Scientist: The target is an HTH psq-type domain-containing protein from an unclassified Rathayibacter.

Target sequence: MRLSDEQKTKLAAEYAAGGNIRQLAMSWGVSREAVRSALKQQHVPVRQVVLTENQLEDAASMKTRGWSLNQLGALYGVDPKTMKARLLARAQGSE

Starting nanobody, numbered sequentially along the chain: DVQLVESGGGLVQPGGSLRLSCAASESISSLDLMAWYRQGPGEQRELVAVINGNGVALYADSVKGRFTISRDNAKNMVYLLMSNLRPEDTAVYYCNRLGRGPWGQGTQVTVSS

Predicted starting complex, target first:
Amino acid sequence: MRLSDEQKTKLAAEYAAGGNIRQLAMSWGVSREAVRSALKQQHVPVRQVVLTENQLEDAASMKTRGWSLNQLGALYGVDPKTMKARLLARAQGSE
Amino acid sequence: DVQLVESGGGLVQPGGSLRLSCAASESISSLDLMAWYRQGPGEQRELVAVINGNGVALYADSVKGRFTISRDNAKNMVYLLMSNLRPEDTAVYYCNRLGRGPWGQGTQVTVSS
């Protein structure tokens, strides 16, 4: 599915309002690469997903209390495998 | 640390509605998760709802479909709209940055006929 210039502008505005690339790809029915290409064409820099130490500690606490990696991934805007890897890295004393 | 002040609690009948408010003393980062907790008599404090800066919300199973968490980053406010209240929702409700930092005094919600 090709995005029109008007659609790319609207998608970029949603990204600037806090949307992440994964969520936008799902809601617009396009690939993540199409979202990135649209942002590039609109001159919008792609944000890096960075979880702070406090965010990772919070996520670890939620995981211990039974919240799933899928739920945590949705909350932090990362996939469940990334969430698992980040929690493991923190537990190994990256401080 | 961010200071959080809860308000909007009260006495309501079963089936009723309340909207709780949480005022933050300084700007809440769009990356911070904001949450509501509750603690009933003789119980541990439990996470009720959490919301990220994009509006993605998660709820405890016990309140799913009845409670709605929202946030207004421009006003440094977090809200909990509670609908179809039940006696088991009776608790002190607390707002927090996902269990980190200081806890406020909370706001009492009592659901009784």

Colleague: The structures, and every verdict on whether a change helps, harms or leaves binding alone, come from computation rather than measurement.

Scientist: The first trial is Leu58→Tyr in the binder's CDR2, where leucine rests against the target's Trp67, Gln71 and Leu75. What happens?

Colleague: It is predicted to impair binding, and no reliable pose emerges. The ring may be too bulky for that spot. The starting design stays.

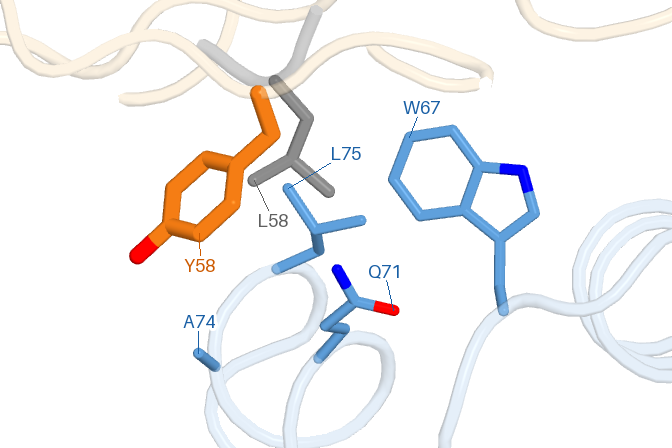
Leu58→Tyr beside Trp67, Gln71 and Leu75, with the old side chain gray, the new one orange and target residues blue. These views use one predicted model apiece and draw its polar contacts as dashes; the text follows the consensus of the predictions, so the two can differ.

Scientist: What about Leu33→Tyr in CDR1? That leucine touches the target's Leu75 and Tyr76.

Colleague: The calculation disfavors it, so Leu33 remains. The variant has no dependable placement, which leaves no contacts to explain the result.

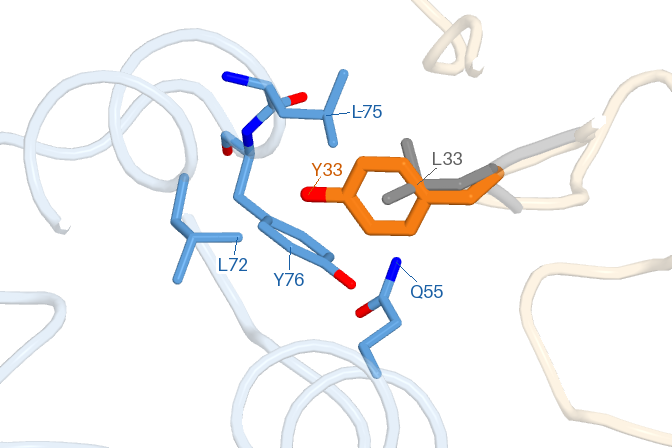
Leu33→Tyr laid onto the earlier pose, near the target's Gln55, Leu75 and Tyr76.

Scientist: Next come Ser30→Phe and Leu58→Val together. Ser30, in CDR1, has no steady contact, while Leu58 meets the target's Trp67, Gln71 and Leu75.

Colleague: The pair is predicted to boost binding greatly and becomes the best design so far. Phe30 lies against the target's Gly18 and Gly19, whose exposed loop backbone can suit a flat ring. Val58 keeps leucine's partners. The binder's Tyr59 gains a backbone hydrogen bond to Gln71 and its Ala60 reaches Trp67, though Leu33 loses Leu75. The shorter valine may let this stretch settle closer, but neither change can be credited alone.

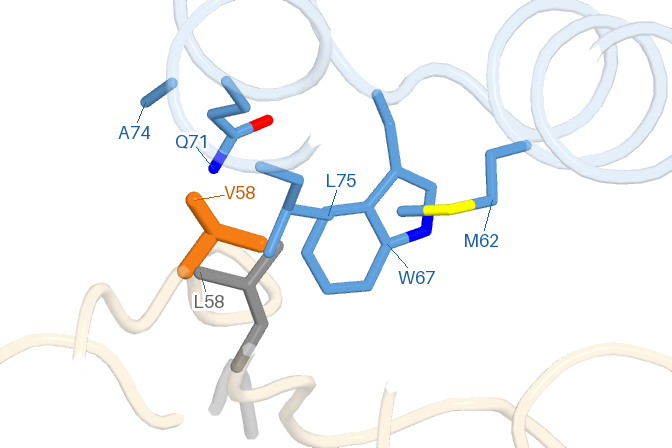
Leu58→Val with the target's Trp67, Gln71 and Leu75.

Scientist: And Val58→Phe, replacing that valine against the target's Trp67, Gln71 and Leu75?

Colleague: The modelled interaction gets much weaker, with no trustworthy pose. Together with the tyrosine result, this suggests the site lacks room for an aromatic ring. Val58 stays.

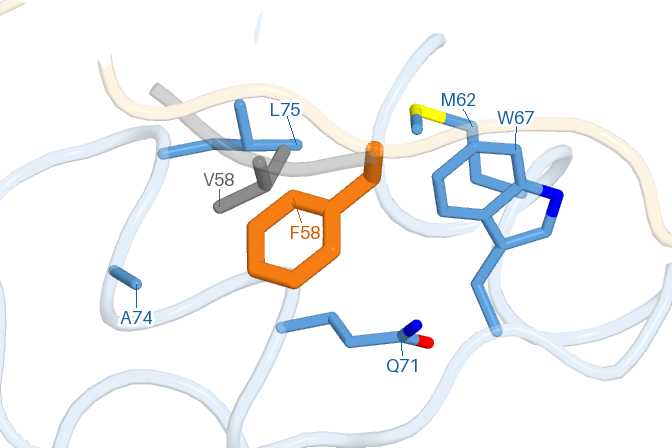
Val58→Phe among the target's Trp67, Gln71 and Leu75.

Scientist: How do Asn54→Asp and Tyr59→Arg fare in CDR2? The binder's Asn54 touches and hydrogen-bonds to the target's Gln23, and Tyr59 bonds to Gln71 through its backbone.

Colleague: They are predicted to be tolerated, with no real gain, and aren't carried forward. Asp54 has no steady contact, so the bond to Gln23 seems dispensable. Arg59 keeps the link to Gln71, which needs no particular side chain.

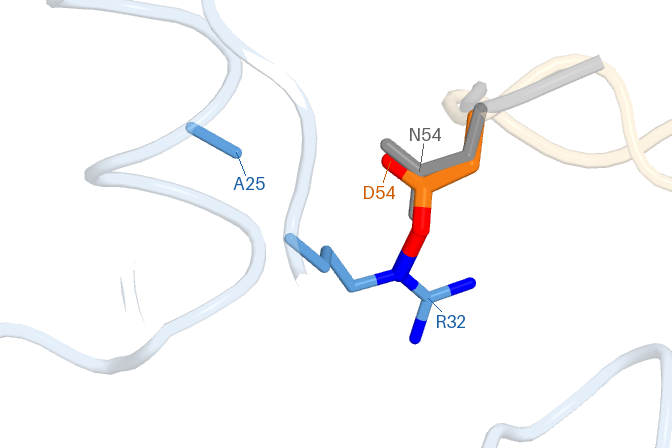
Asn54→Asp with the old binder laid onto the new pose, near the target's Ala25 and Arg32.

Scientist: Now Tyr59→Arg comes with Leu98→Ile. Tyr59 has that backbone bond, and Leu98, in CDR3, leans on the target's Asp58 and Met62.

Colleague: This combination is predicted to diminish binding and is dropped. The backbone bond survives and the binder's Leu33 regains Leu75, but Ile98 loses Met62. Since Arg59 was tolerated in the previous pair, suspicion falls on isoleucine, whose earlier branching may shorten its reach.

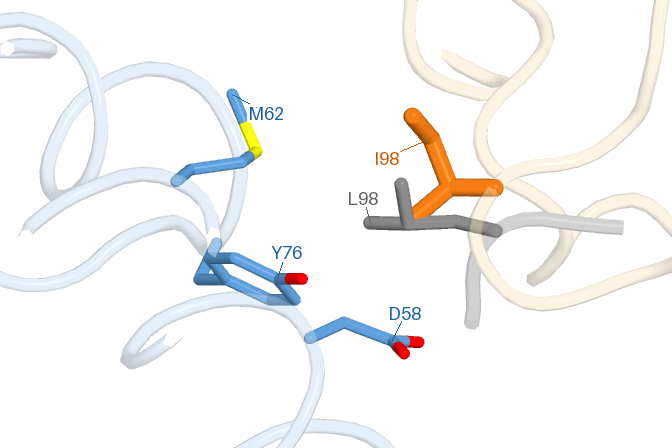
Leu98→Ile beside the target's Asp58, Met62 and Tyr76.

Scientist: What does Leu33→Tyr do in the design with Phe30 and Val58? Here the leucine touches only the target's Tyr76.

Colleague: Predicted binding is essentially unchanged, so Leu33 stays. Tyrosine spreads across the target's Gln55, Leu75 and Tyr76 without a net benefit. It was disfavored in the starting design, so its effect seems to depend on the surrounding residues.

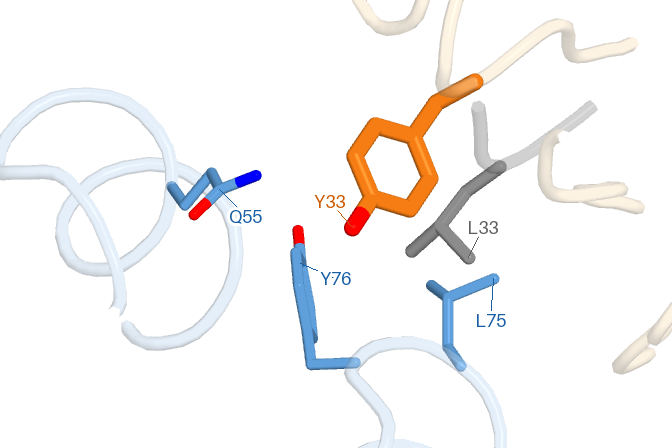
Leu33→Tyr against the target's Gln55, Leu75 and Tyr76.

Scientist: Take Leu33→Asn with Val56→Phe. Leu33 contacts the target's Tyr76, and Val56, in CDR2, contacts Ala74.

Colleague: The calculation disfavors the pair, and neither is kept. Asn33 hydrogen-bonds to Tyr76 and the binder's Arg45 gains a backbone bond to the target's Arg65, but Phe56 only grazes Gln23 and Leu75. The new bonds may not repay the lost nonpolar packing.

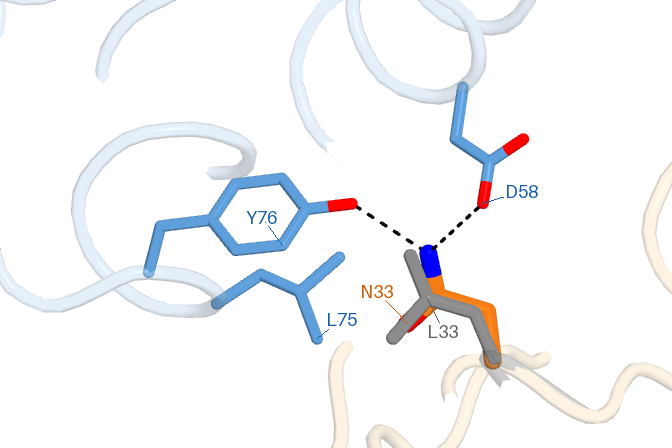
Leu33→Asn with the old binder laid onto the new pose, near the target's Asp58, Leu75 and Tyr76.

Scientist: What of the binder's Asn54→Val alone, replacing the side chain that hydrogen-bonds to the target's Gln23?

Colleague: It is predicted to improve binding, giving a new best design so far. Val54 nestles against the target's Gln23, Leu24 and Ser27, and the binder's Val56 picks up Met26. Covering this helix face with a compact nonpolar group is probably worth more than an exposed hydrogen bond, for which water competes.

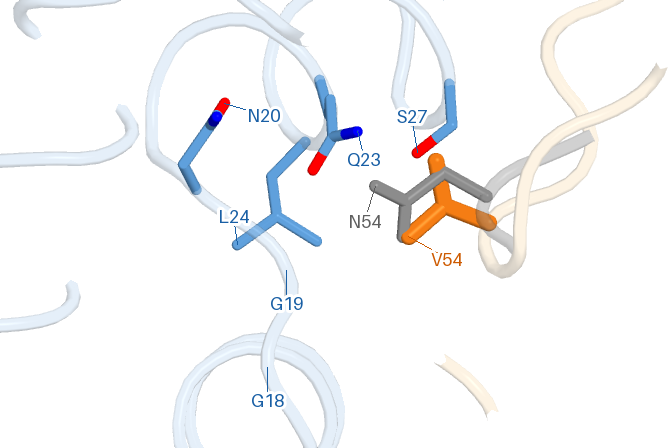
Asn54→Val beside the target's Gln23, Leu24 and Ser27.

Scientist: Then Val54→Gln with Leu98→Tyr? Val54 covers the target's Gln23, Leu24 and Ser27, and Leu98 meets Asp58 and Met62.

Colleague: They are predicted to be very damaging, so both are discarded. Tyr98 keeps leucine's partners and adds hydrogen bonds to the target's Ser61 and the Met62 backbone. However, Gln54 finds no steady contact, Phe30 loses the target's Ala17 and Gly18, and Val56 loses Met26. Gains at one end apparently cannot offset loosening at the other, though either change could be responsible.

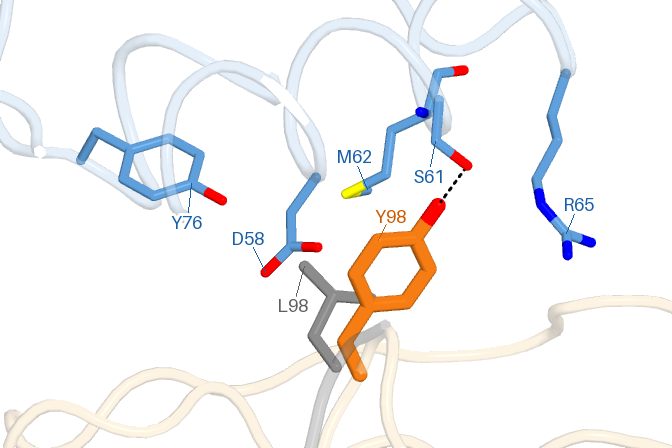
Leu98→Tyr with the target's Asp58, Ser61 and Met62.

Scientist: Consider Val58→Thr and Tyr59→Phe. The valine sits against the target's Trp67, Gln71 and Leu75, and the tyrosine's backbone bonds to Gln71.

Colleague: The modelled interaction gets weaker, and the pair is set aside. Those contacts all persist, while the binder's Val50 gains Trp67 and Arg100 gains a salt bridge to the target's Glu57, so contacts don't explain it. One possibility is that threonine puts a hydroxyl where a methyl suits the greasy neighbours better.

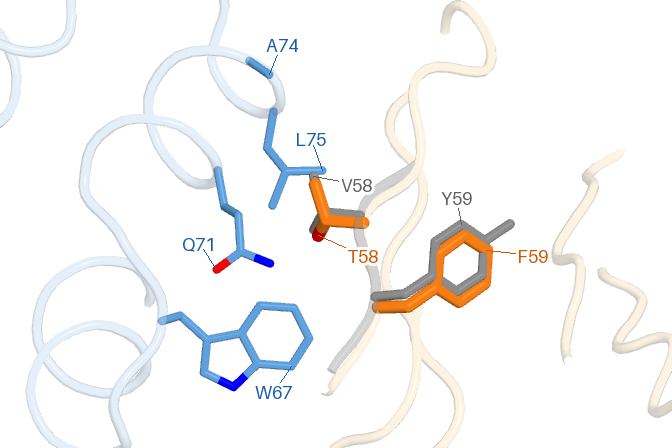
Val58→Thr and Tyr59→Phe near the target's Trp67, Gln71 and Leu75.

Scientist: How about Leu33→Tyr with Val56→Ile? At this stage Leu33 touches the target's Leu75 and Tyr76, and Val56 touches Met26, Ser27 and Ala74.

Colleague: Together they are predicted to be advantageous, and this becomes the best design so far. Tyr33 keeps both partners and hydrogen-bonds to the target's Gln23. Ile56 contacts Gln23, Met26 and Ala74, and the binder's Asn52 now presses on Leu75. Both new residues span two target helices, which may steady the complex, but their shares can't be separated.

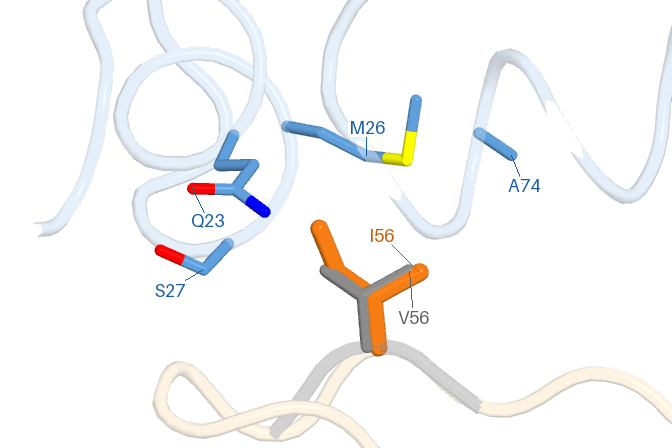
Val56→Ile with the target's Gln23, Met26, Ser27 and Ala74.

Scientist: Next is Tyr33→Arg with Val54→Thr. Tyr33 bonds to the target's Gln23 and lies on Leu75 and Tyr76, while Val54 touches Gln23 and Ser27.

Colleague: The calculation strongly disfavors this, and it isn't kept. Arg33 retains the packing without the hydrogen bond, and Thr54 hardly reaches Gln23. The binder's Phe30 loses Glu14 and Ala17, and Leu31 loses Gly18. Arg100 gains links to the target's Glu57 and Asn54 backbone, which seem poor compensation for the looser CDR1.

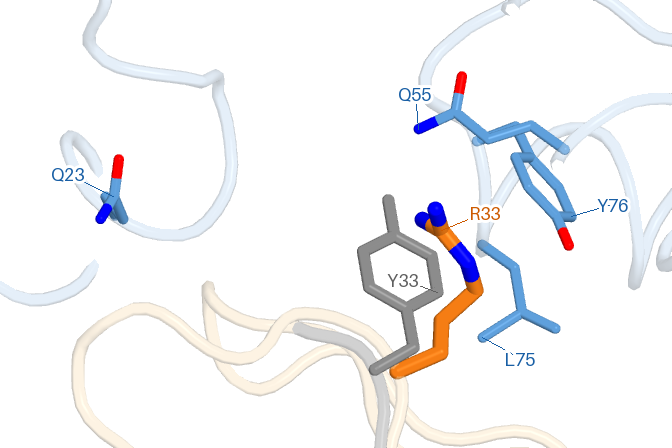
Tyr33→Arg near the target's Gln23, Leu75 and Tyr76.

Scientist: And Phe30→Lys with Tyr33→Phe? Phe30 covers the target's Glu14, Ala17 and Gly18, and Tyr33 has its Gln23 bond plus Leu75 and Tyr76.

Colleague: These are predicted to impair binding, so Phe30 and Tyr33 stay. Lys30 makes no lasting contact, despite the target's acidic Glu14. Phe33 still packs but has no hydroxyl for Gln23, and the binder's Asn52 stops pressing on Leu75. Arg100 gains the same links as before. Losing either the ring at 30 or the hydroxyl at 33 could explain the decline.

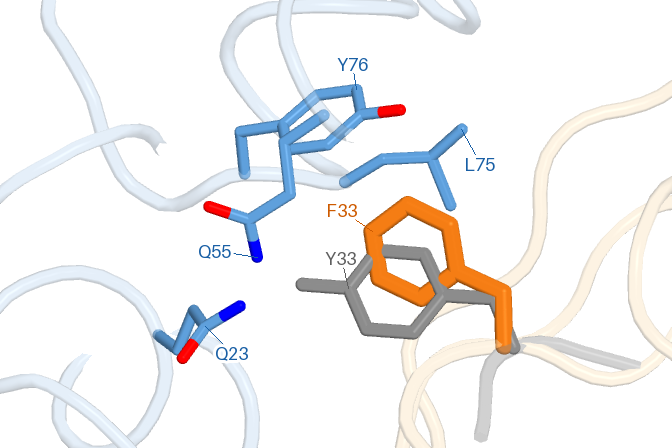
Tyr33→Phe beside the target's Gln23, Leu75 and Tyr76.

Scientist: What happens with Ile56→Phe and Leu98→Phe? Ile56 meets the target's Gln23, Met26 and Ala74, and Leu98 meets Asp58 and Met62.

Colleague: Predicted binding falls sharply and no convincing pose is found, so both are dropped. Phe56 also appeared in an earlier disfavored pair, hinting that a ring fits badly there, but Phe98 may contribute.

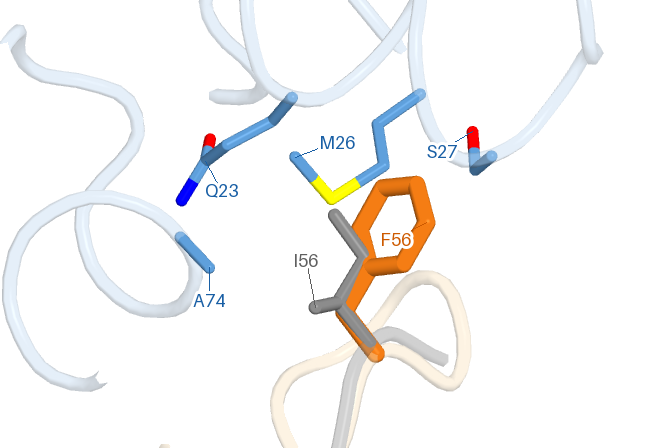
Ile56→Phe laid onto the earlier pose, near the target's Gln23, Met26 and Ala74.

Scientist: What about Tyr33→Trp alone, replacing the ring that lies on the target's Leu75 and Tyr76 and bonds to Gln23?

Colleague: It is predicted to diminish binding greatly, and Tyr33 stays. Tryptophan keeps Leu75 and Tyr76 but loses the bond, and the binder's Leu31 comes off Gly18. In this design, tyrosine's size and hydroxyl placement seem to matter beyond simply having a ring.

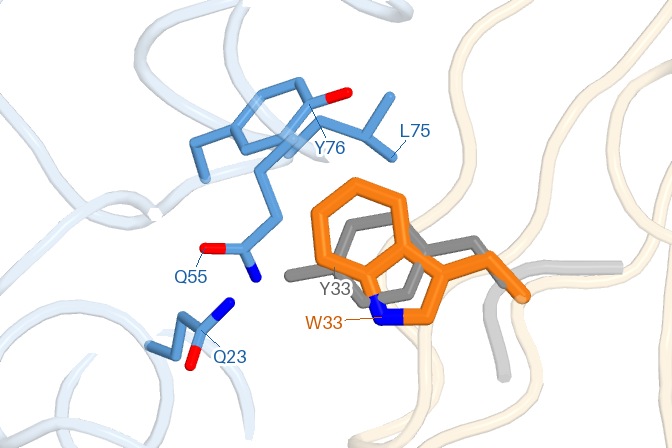
Tyr33→Trp with the target's Gln23, Leu75 and Tyr76.

Scientist: And Ile56→Gln, where isoleucine contacts the target's Gln23, Met26 and Ala74?

Colleague: The modelled interaction gets far weaker, so Ile56 is retained. Gln56 keeps only Met26. The binder's Leu98 loses Met62, although Val50 gains it and Arg100 again reaches the target's Glu57 and Asn54. A flexible polar side chain probably cannot fill the gap between the helices as isoleucine does.

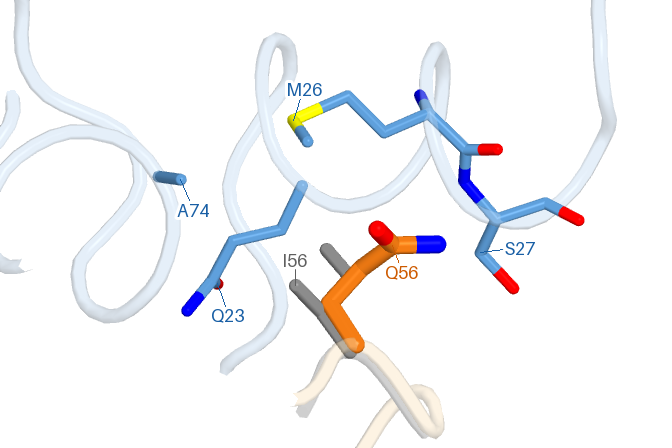
Ile56→Gln near the target's Gln23, Met26 and Ala74.

Scientist: How do Leu31→Asn and Asn52→Ser fare? Leu31, in CDR1, touches the target's Gly18. Asn52, in CDR2, rests on Leu75 and hydrogen-bonds to its backbone.

Colleague: They are predicted to be tolerated without improvement, and aren't adopted. Asn31 just brushes the target's Ala17, Gly18 and Gln55, Ser52 skims Gln23 and Leu75, and the binder's Val50 gains Met62. The original contacts, including that hydrogen bond, appear to be secondary.

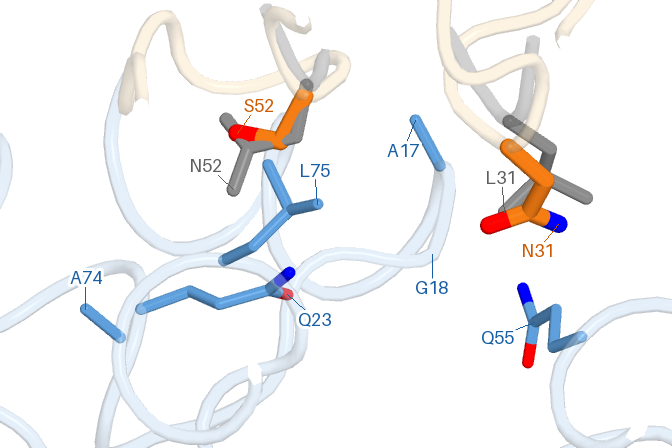
Asn52→Ser and Leu31→Asn near the target's Ala17, Gly18, Gln23 and Leu75.

Scientist: What does Ile56→Asn do to the spot against the target's Gln23, Met26 and Ala74?

Colleague: It is predicted to be severely damaging, with no credible pose, and Ile56 stays. Like glutamine, asparagine brings an amide to a site that seems to prefer branched hydrocarbon.

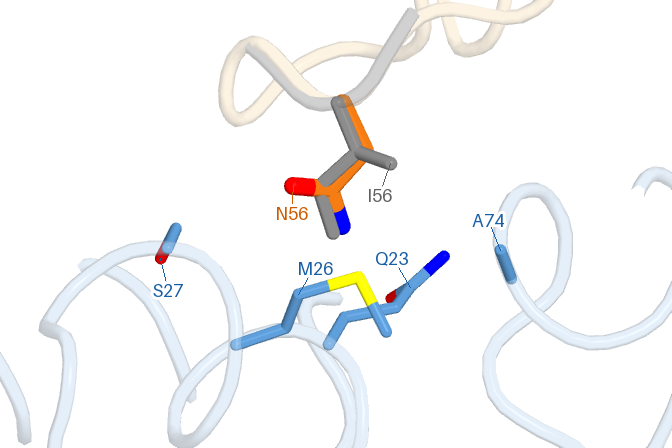
Ile56→Asn laid onto the earlier pose, near the target's Gln23, Met26 and Ala74.

Scientist: Which design is best overall?

Colleague: The one carrying Ser30→Phe, Leu33→Tyr, Asn54→Val, Val56→Ile and Leu58→Val. It is predicted to bind far better than the start, with a confidently modelled interface.

Final sequence: DVQLVESGGGLVQPGGSLRLSCAASESISFLDYMAWYRQGPGEQRELVAVINGVGIAVYADSVKGRFTISRDNAKNMVYLLMSNLRPEDTAVYYCNRLGRGPWGQGTQVTVSS

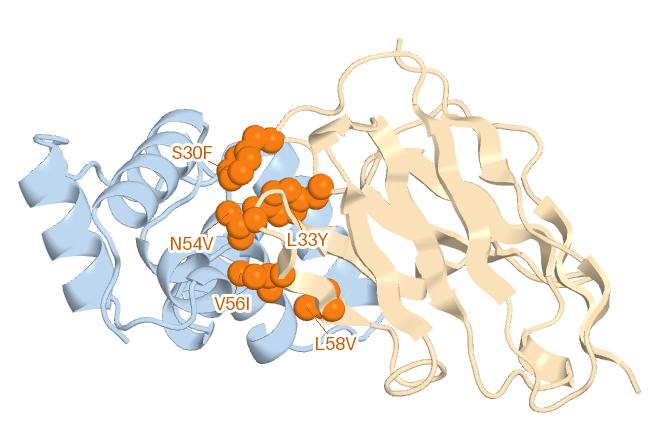
The final complex, target pale blue and binder pale orange, with side chains that differ from the start as orange spheres.

Scientist: So what does this target want from a binder?

Colleague: The predictions favor compact, branched nonpolar side chains in CDR2: Val54 on the target's Gln23 and Ser27, Ile56 between Met26 and Ala74, and Val58 against Trp67, Gln71 and Leu75. In CDR1 they favor Phe30 over the target's Ala17 and Gly18, and, alongside Val54 and Ile56, Tyr33 lying on Leu75 and Tyr76 while bonding to Gln23.

In CDR3, the favored design keeps Leu98 on the target's Met62 and a salt bridge from Arg100 to Asp58, while framework Leu47 and Ala60 cover Trp67. Binder positions 31, 52 and 59 look more forgiving.

The predictions argue against rings at binder position 58, amides at 56 and tryptophan at 33. Rings at 56, replacements for Leu98 and polar substitutes for Val54 or Val58 also look unpromising, though that evidence comes from paired changes. Extra hydrogen bonds or salt bridges do not appear to make up for lost nonpolar fit.